# Nanobody mutations against an AcrR family regulator

The target is an AcrR family transcriptional regulator from Pseudomonadota.

Target sequence: MKPRKTPRQARSAATVAAIFEAAIQVLLTDGYHGLTTTRVAARAGVSVGTMYQYFPHRHALLYAVLEDYLEEVIKALQDASDAFSGKPVAQMAEGLSRAYLDAKLRGMPGTRALYVVATELETAPLVDDIVRRAEHIIFRALATVSDATFDDLHKVTYALRVLMVGTVRAVLEGDASPASVATLRSELPLMCKAYLVGASRPRS

Starting nanobody, numbered sequentially along the chain: EVQLVESGGGLVQPGRSLTLSCAASGFTLRGYYVGWYRQAPGKQRELVAAISGGYPSYADSVKGRFTISRDNAKNSIYLQMNSLRPEDTALYYCAAFRASLGALYWGQGTQVTVSS

Predicted complex (target, then binder):
Amino acid sequence: MKPRKTPRQARSAATVAAIFEAAIQVLLTDGYHGLTTTRVAARAGVSVGTMYQYFPHRHALLYAVLEDYLEEVIKALQDASDAFSGKPVAQMAEGLSRAYLDAKLRGMPGTRALYVVATELETAPLVDDIVRRAEHIIFRALATVSDATFDDLHKVTYALRVLMVGTVRAVLEGDASPASVATLRSELPLMCKAYLVGASRPRS
Amino acid sequence: EVQLVESGGGLVQPGRSLTLSCAASGFTLRGYYVGWYRQAPGKQRELVAAISGGYPSYADSVKGRFTISRDNAKNSIYLQMNSLRPEDTALYYCAAFRASLGALYWGQGTQVTVSS
Repeated sequence: MKPRKTPRQARSAATVAAIFEAAIQVLLTDGYHGLTTTRVAARAGVSVGTMYQYFPHRHALLYAVLEDYLEEVIKALQDASDAFSGKPVAQMAEGLSRAYLDAKLRGMPGTRALYVVATELETAPLVDDIVRRAEHIIFRALATVSDATFDDLHKVTYALRVLMVGTVRAVLEGDASPASVATLRSELPLMCKAYLVGASRPRS
Repeated sequence: EVQLVESGGGLVQPGRSLTLSCAASGFTLRGYYVGWYRQAPGKQRELVAAISGGYPSYADSVKGRFTISRDNAKNSIYLQMNSLRPEDTALYYCAAFRASLGALYWGQGTQVTVSS
């Protein structure tokens, strides 16, 4: 059988995207335990048979949705690392923290539903891989800053990741009110900048 | 150019084993939902096994006999097929998709024939 041509690949890709969007909508409407592949197929406008051609059961679907979301967060961090490469440490701190927060907020309210998915599924291999890659990106980004060096860059990388991830999760799993989000938008970059400046030595 | 290329198919006797490989080029498989599908003549394409974030899933008909794995360093996925049966005869192809990128890629397939 020959590989699929571009127009057929484009239509199939749109179908998978519709399934993923529908999965988020069903999670928000019916909750984690109320999600079925039948409900997702109906919401996506595809047949149950088409649904099973991609995903044999709901866990496979939810795992794929979670992975797709986490890969977008990784991409946001990588893009910020590239954009601020070689800049002063304060600009890198703001760049990384804003990119991370924007990626998390862009997915709302789906982000809250996906925290539930991550809790209910055995996701350690996926999360461990994502954490390792995020720390690699941050480590390399901090190594490029123009005005600072770090005595123990691995420790600083770990602390910055935990600071960003933990702070954002606490707000988004909590009330996630407009006021709380606005506070996070102003204070997270400040916290990251203050930490990195305090942890650094000026470059002569 | 983006490609998925399958290999490892062939003619085998019932009860034997076979390993399929799928190598990706032009993109990085990490982060994609990837899987093996099969299509017998005159039948619809069906999912055999898939893997996402290290989590494998299988069609009921192959569970316990087939194992999917991914090697991100080699940008490849594999399907170990044990205890093969005549009904496993099909064209096997791999696919990779990632909804946020609007990406869905299919390989050309490799034939597996199980007969005495």

Every structure and binding effect described here is a computed prediction, and nothing has been measured.

## 1. S57->T

Binder S57, in CDR2, only grazes target P56, H57 and A60, so what does the extra methyl group of threonine do?

The variant is predicted to bind more weakly, and the starting design stays. T57 rests against all three target residues, while binder A99 loses contact with target A17. The closer local packing brings no benefit, and the contacts do not clearly explain why.

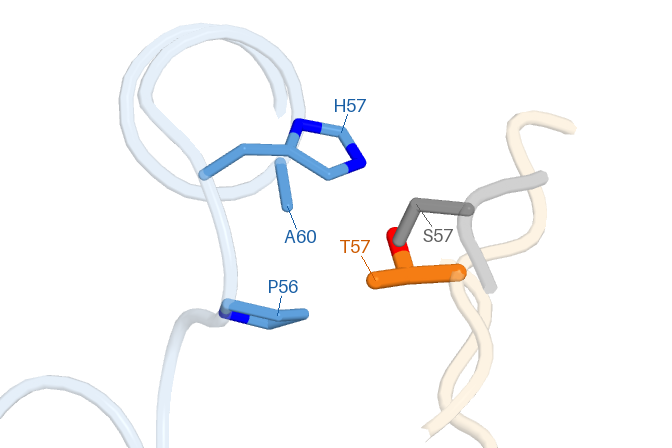
S57->T beside target P56, H57 and A60, with the old side chain in gray, the new one in orange and target residues in blue. These views use one predicted model apiece and draw its polar contacts as dashes; only those that persist from model to model count as bonds in the text.

## 2. L104->F

Binder L104, in CDR3, lies against S12 and A13 on a target helix. What happens when it becomes phenylalanine?

The result is a predicted gain, and this becomes the best design so far. F104 keeps both contacts and also reaches target V16 and Y54. Elsewhere, binder L47 meets target Q53 and binder A99 leaves target A17. The larger ring probably covers this mostly nonpolar patch more fully than leucine can.

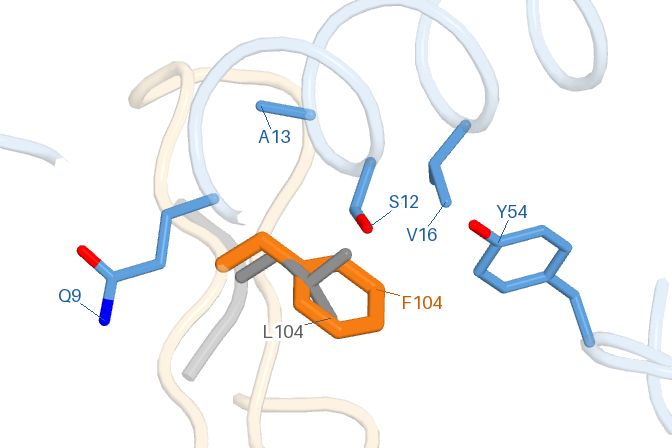
L104->F with target Q9, S12, A13, V16 and Y54.

## 3. L29->I and P56->T

Neither binder L29 in CDR1 nor binder P56 in CDR2 has lasting contact with the target. What comes of mutating them together?

The pair scores above the best design so far, and both mutations are carried forward. The new residues also lack lasting contacts, but hydrogen bonds appear between binder R98 and the target D68 backbone, and between the binder W106 backbone and target Q9. A few other contacts disappear. An indirect effect on loop shape is plausible, though neither mutation can be credited alone.

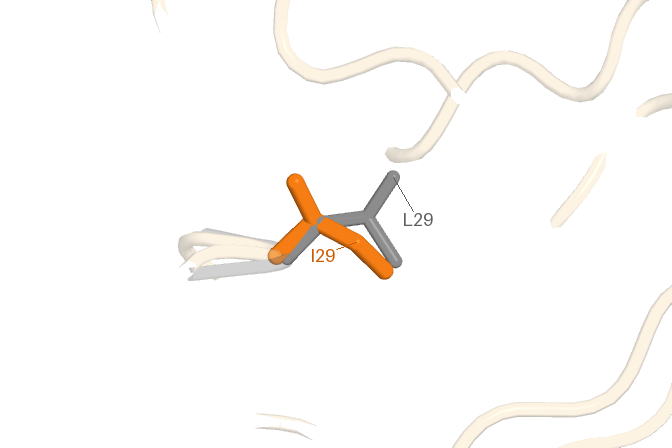
L29->I, with no target residue near enough to be drawn.

## 4. F97->L

Binder F97, in CDR3, sits against target V16, F20 and F55. How does leucine compare at this hydrophobic cluster?

Predicted binding is essentially unchanged, so the mutation is not adopted. L97 touches only V16 of the three. The hydrogen bonds gained in trial 3 disappear, while binder R30 forms a salt bridge with target D129. These changes may offset one another, or the ring may contribute less than its contacts suggest.

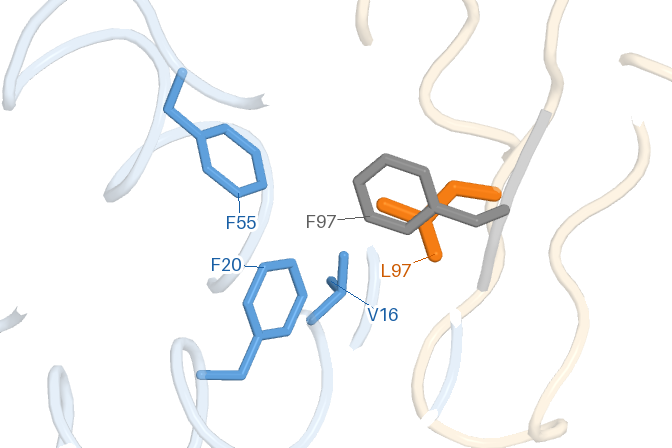
F97->L next to target V16, F20 and F55.

## 5. F97->S

What if binder F97, facing the same target V16, F20 and F55, becomes a small, polar serine?

The calculation favors this mutation, and it joins the best design so far. S97 only brushes target V16, and binder R45 now packs against target R8. The contacts do not readily explain the gain. Removing more bulk than leucine does might let the surrounding interface settle better.

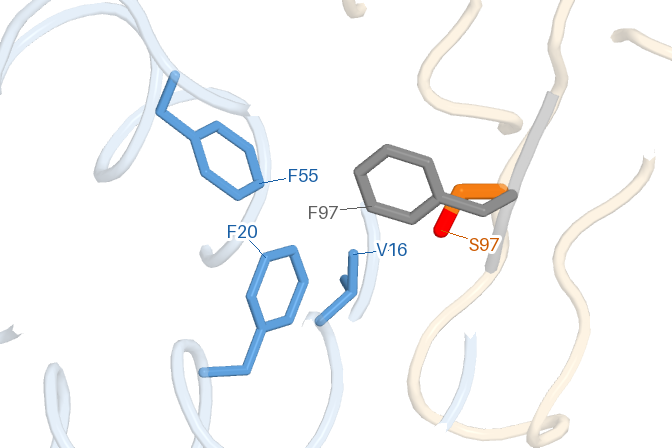
F97->S next to target V16, F20 and F55.

## 6. Y33->L

Binder Y33, in CDR1, hydrogen-bonds to the backbone of target Y54 and lies against target F55 and A64. What does leucine do in its place?

It brings a predicted loss, so Y33 stays. Of those contacts, L33 keeps only F55. Salt bridges from binder R70 to target E67 and from binder R98 to target D68 also go, although CDR3 gains hydrogen bonds to target E71 and E72. A large aromatic side chain here may help seat the neighboring loops.

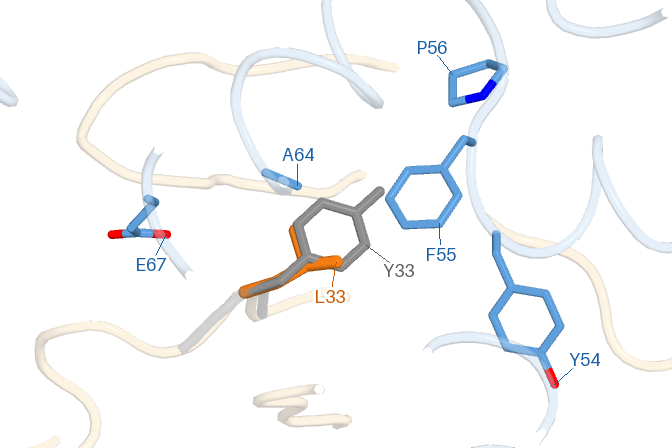
Y33->L among target Y54, F55, P56, A64 and E67.

## 7. Y33->N and G53->R

Binder Y33 touches target Y54, F55 and A64, and binder G53 in CDR2 hydrogen-bonds through its backbone to target E67. How do asparagine and arginine fare at these sites?

The variant scores far below the best design so far and is dropped. No reliable binding arrangement emerges, so its contacts cannot be read. Losing the ring, crowding the glycine site or both could be responsible.

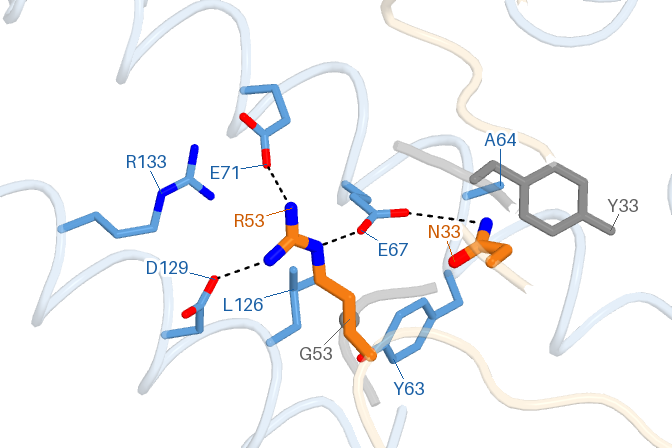
G53->R and Y33->N with nearby target residues, including Y63, A64, E67 and D129.

## 8. S57->D and F104->L

Binder S57 lightly touches target P56, H57 and A60, while binder F104 covers target S12, A13, V16 and Y54. What follows from an aspartate at the first site and a return to leucine at the second?

A large predicted loss follows, and neither mutation is kept. The nanobody cannot be placed on the target with confidence. Undoing trial 2 probably costs something, and a partly buried charge might too, but their shares cannot be separated.

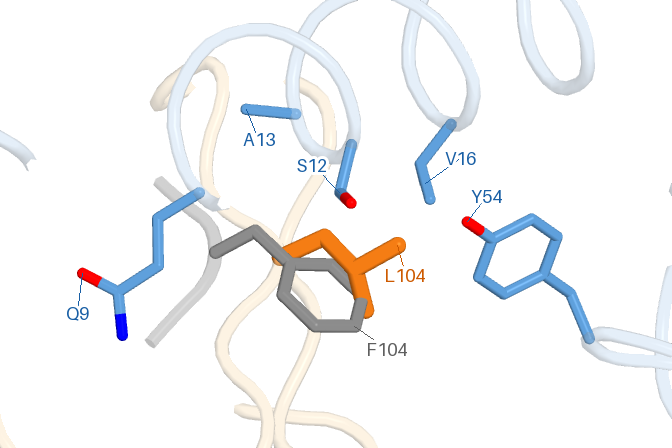
F104->L with target Q9, S12, A13, V16 and Y54.

## 9. G31->K and F104->Y

Binder G31, in CDR1, skims target E67 and E71, and binder F104 rests on target S12, A13, V16 and Y54. What is the effect of adding a lysine near the acids and a hydroxyl to the ring?

The pair is strongly disfavored by the calculation and is set aside. There is no dependable model of the complex. The loop may need glycine's flexibility, or the hydroxyl may fit poorly against the target helix, but neither mutation is tested alone.

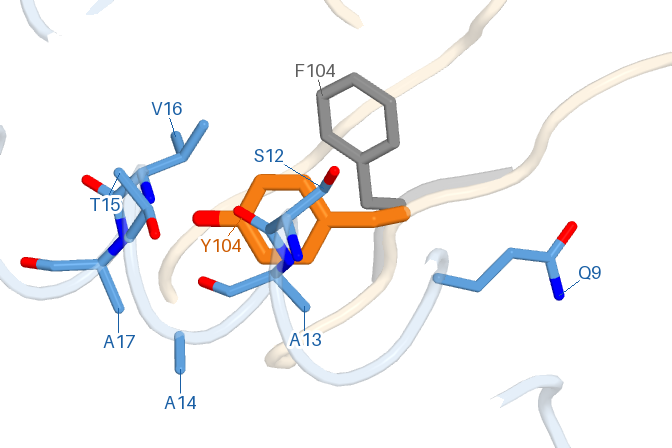
F104->Y, overlaid on the earlier design's pose, with target Q9 and S12 through A17.

## 10. Y33->S and R98->K

Binder Y33 meets target Y54, F55 and A64. Binder R98, in CDR3, forms salt bridges with target D68 and E72 and leans on target E71. What happens when they become serine and lysine?

The variant is predicted to bind much more weakly and is not retained. Its position on the target is uncertain. Serine removes the ring, and lysine keeps the charge without arginine's broad hydrogen-bonding group, so either could contribute.

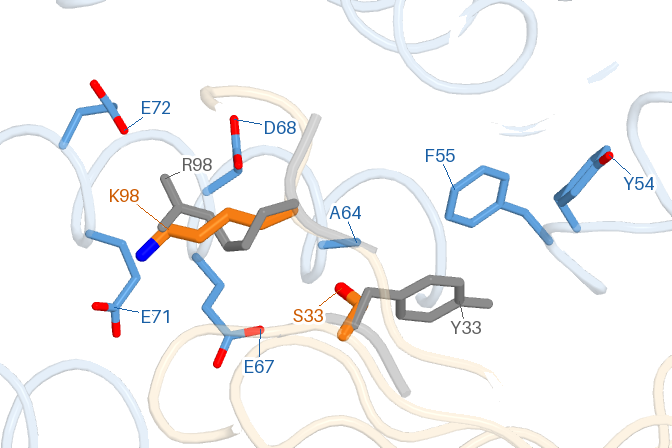
Y33->S and R98->K, overlaid on the earlier design's pose, with target residues including Y54, F55, D68 and E72.

## 11. Y55->N

Binder Y55, in CDR2, spreads across target H57, H59, A60 and Y63. How does asparagine perform there?

It scores below tyrosine, which remains in place. N55 hydrogen-bonds to target H59 and still touches Y63, but no longer packs against H57 or A60. The new hydrogen bond apparently does not repay the loss of nonpolar surface.

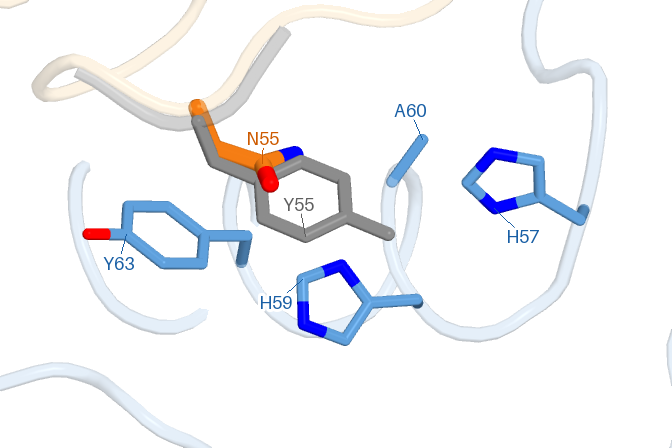
Y55->N facing target H57, H59, A60 and Y63.

## 12. F104->V

Binder F104 contacts target S12, A13, V16 and Y54. What changes with valine, which is also hydrophobic?

The predicted loss is large, and F104 stays. V104 keeps the first three contacts but falls short of target Y54. Binder W106 also loses its hold on target Q9, and binder R45 its packing against target R8, despite new contacts by binder Y33 and S97. Leucine misses Y54 too, which suggests that spanning the whole patch matters.

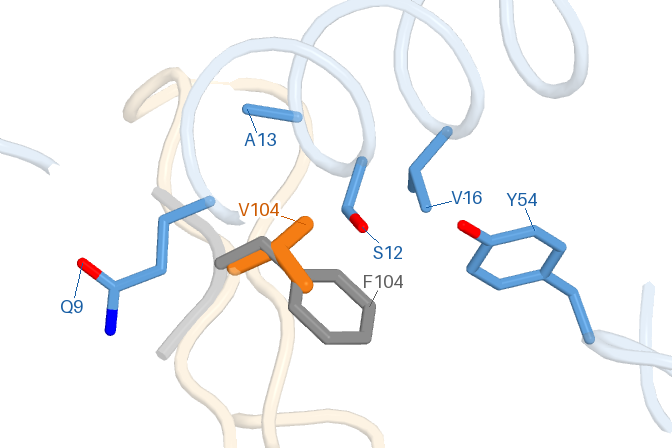
F104->V with target Q9, S12, A13, V16 and Y54.

## 13. Y55->M

What if a flexible methionine replaces binder Y55 against target H57, H59, A60 and Y63?

The variant scores about level with the best design so far, so tyrosine is retained. M55 keeps all of these contacts except H57, and binder S52 stops packing against target A64. Set beside the asparagine result, this suggests that the site needs hydrophobic bulk more than a ring.

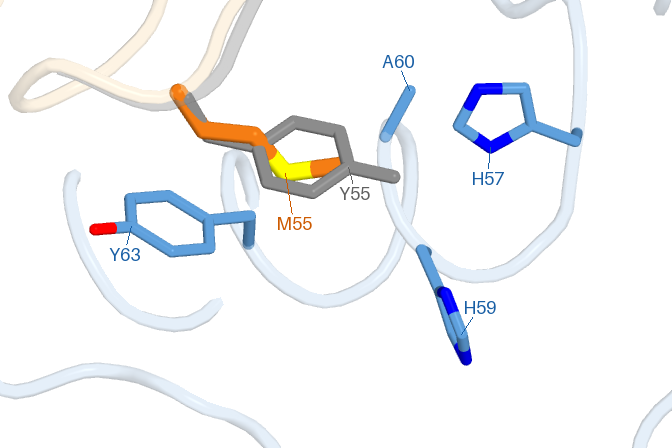
Y55->M facing target H57, H59, A60 and Y63.

## 14. G53->F

Binder G53 bonds to target E67 through its backbone. What does giving it a phenylalanine side chain do?

The mutation is disfavored by the calculation, and glycine stays. F53 keeps the backbone bond and adds packing against target P125, L126 and D129, while binder S100 gains a hydrogen bond to target E72. These added contacts do not explain the loss. One possibility is that the loop takes a shape that suits glycine and is strained by a bulky residue.

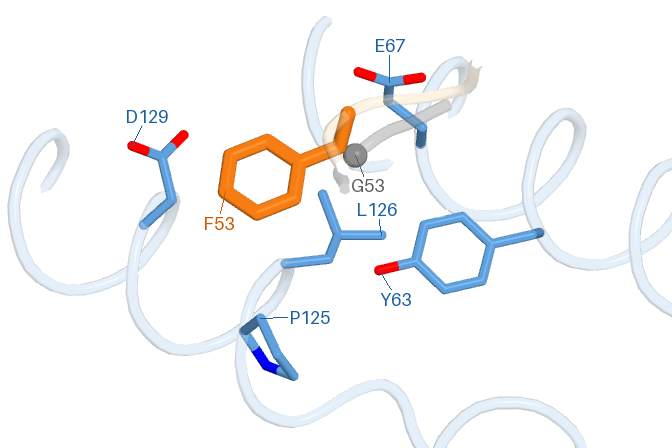
G53->F near target Y63, E67, P125, L126 and D129.

## 15. Y33->W and Y55->L

Binder Y33 engages target Y54, F55 and A64, and binder Y55 covers target H57, H59, A60 and Y63. How do tryptophan and leucine compare with the two tyrosines?

Predicted binding is about the same, and the pair is not carried forward. W33 packs against target Y54 and F55 without the old hydrogen bond, and L55 touches only target Y63. Binder L47 shifts from target P56 to Q53 and Y54. An aromatic at 33 and a hydrophobic residue at 55 may be enough, though opposing effects could also cancel.

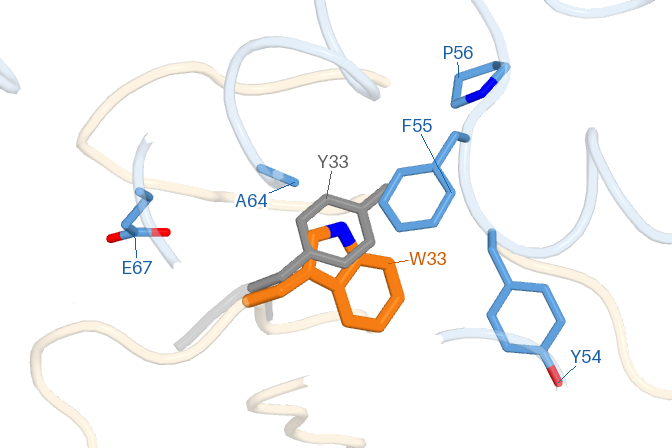
Y33->W among target Y54, F55, P56, A64 and E67.

## 16. S52->W and R98->H

Binder S52, in CDR2, touches target A64 and hydrogen-bonds to target E67. Binder R98 pairs with target D68 and E72 and lies along E71. What results from tryptophan and histidine at these positions?

The variant scores far below the best design so far and is discarded. The calculation finds no trustworthy placement for it. Tryptophan may be too large for the serine site, and a mostly uncharged histidine would replace the salt bridges poorly, but the trial isolates neither effect.

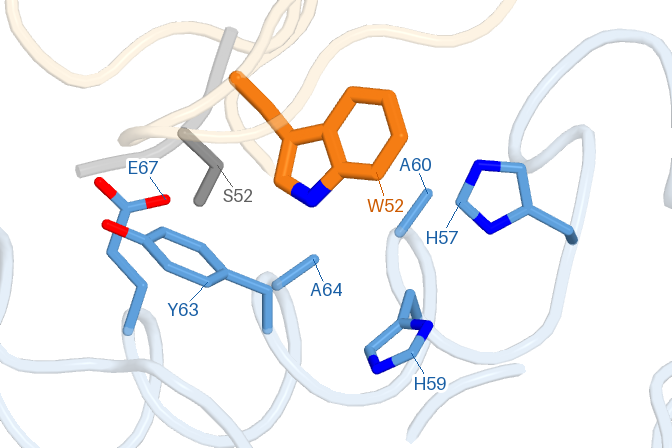
S52->W with target H57, H59, A60, Y63, A64 and E67.

## The best design and what the target wants

The best design overall carries L29->I, P56->T, F97->S and L104->F. It is predicted to bind far more tightly than the starting nanobody, and its interface is modelled with confidence.

Final sequence: EVQLVESGGGLVQPGRSLTLSCAASGFTIRGYYVGWYRQAPGKQRELVAAISGGYTSYADSVKGRFTISRDNAKNSIYLQMNSLRPEDTALYYCAASRASLGAFYWGQGTQVTVSS

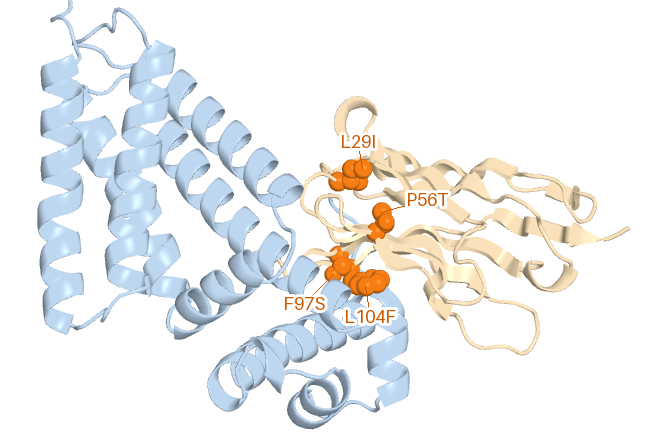
The final complex, with the target in pale blue, the binder in pale orange and side chains that differ from the start as orange spheres.

The predictions favor phenylalanine at binder position 104, spanning target S12, A13, V16 and Y54. They also favor an aromatic residue at binder 33, beside target Y54 and F55, and hydrophobic bulk at binder 55, near target Y63, where methionine does about as well as tyrosine. At binder 97, a small serine is preferred despite the hydrophobic surroundings. Binder I29 and T56 are favored as a pair, probably indirectly.

The target's acidic helix is met by polar and positive groups: binder S52, R70 and the G53 backbone engage target E67, while binder R98 and S100 engage target D68 and E72. The predictions favor leaving this network intact, although S52 and R98 are mutated only alongside another residue.

The changes to avoid, by these calculations, are smaller aliphatic residues at binder 104, leucine at 33, asparagine at 55, threonine at 57 and bulk at 53. Extra contacts alone are a poor guide here, since added packing at 53 and 57 comes with predicted losses, while serine at 97 gives up packing for a predicted gain.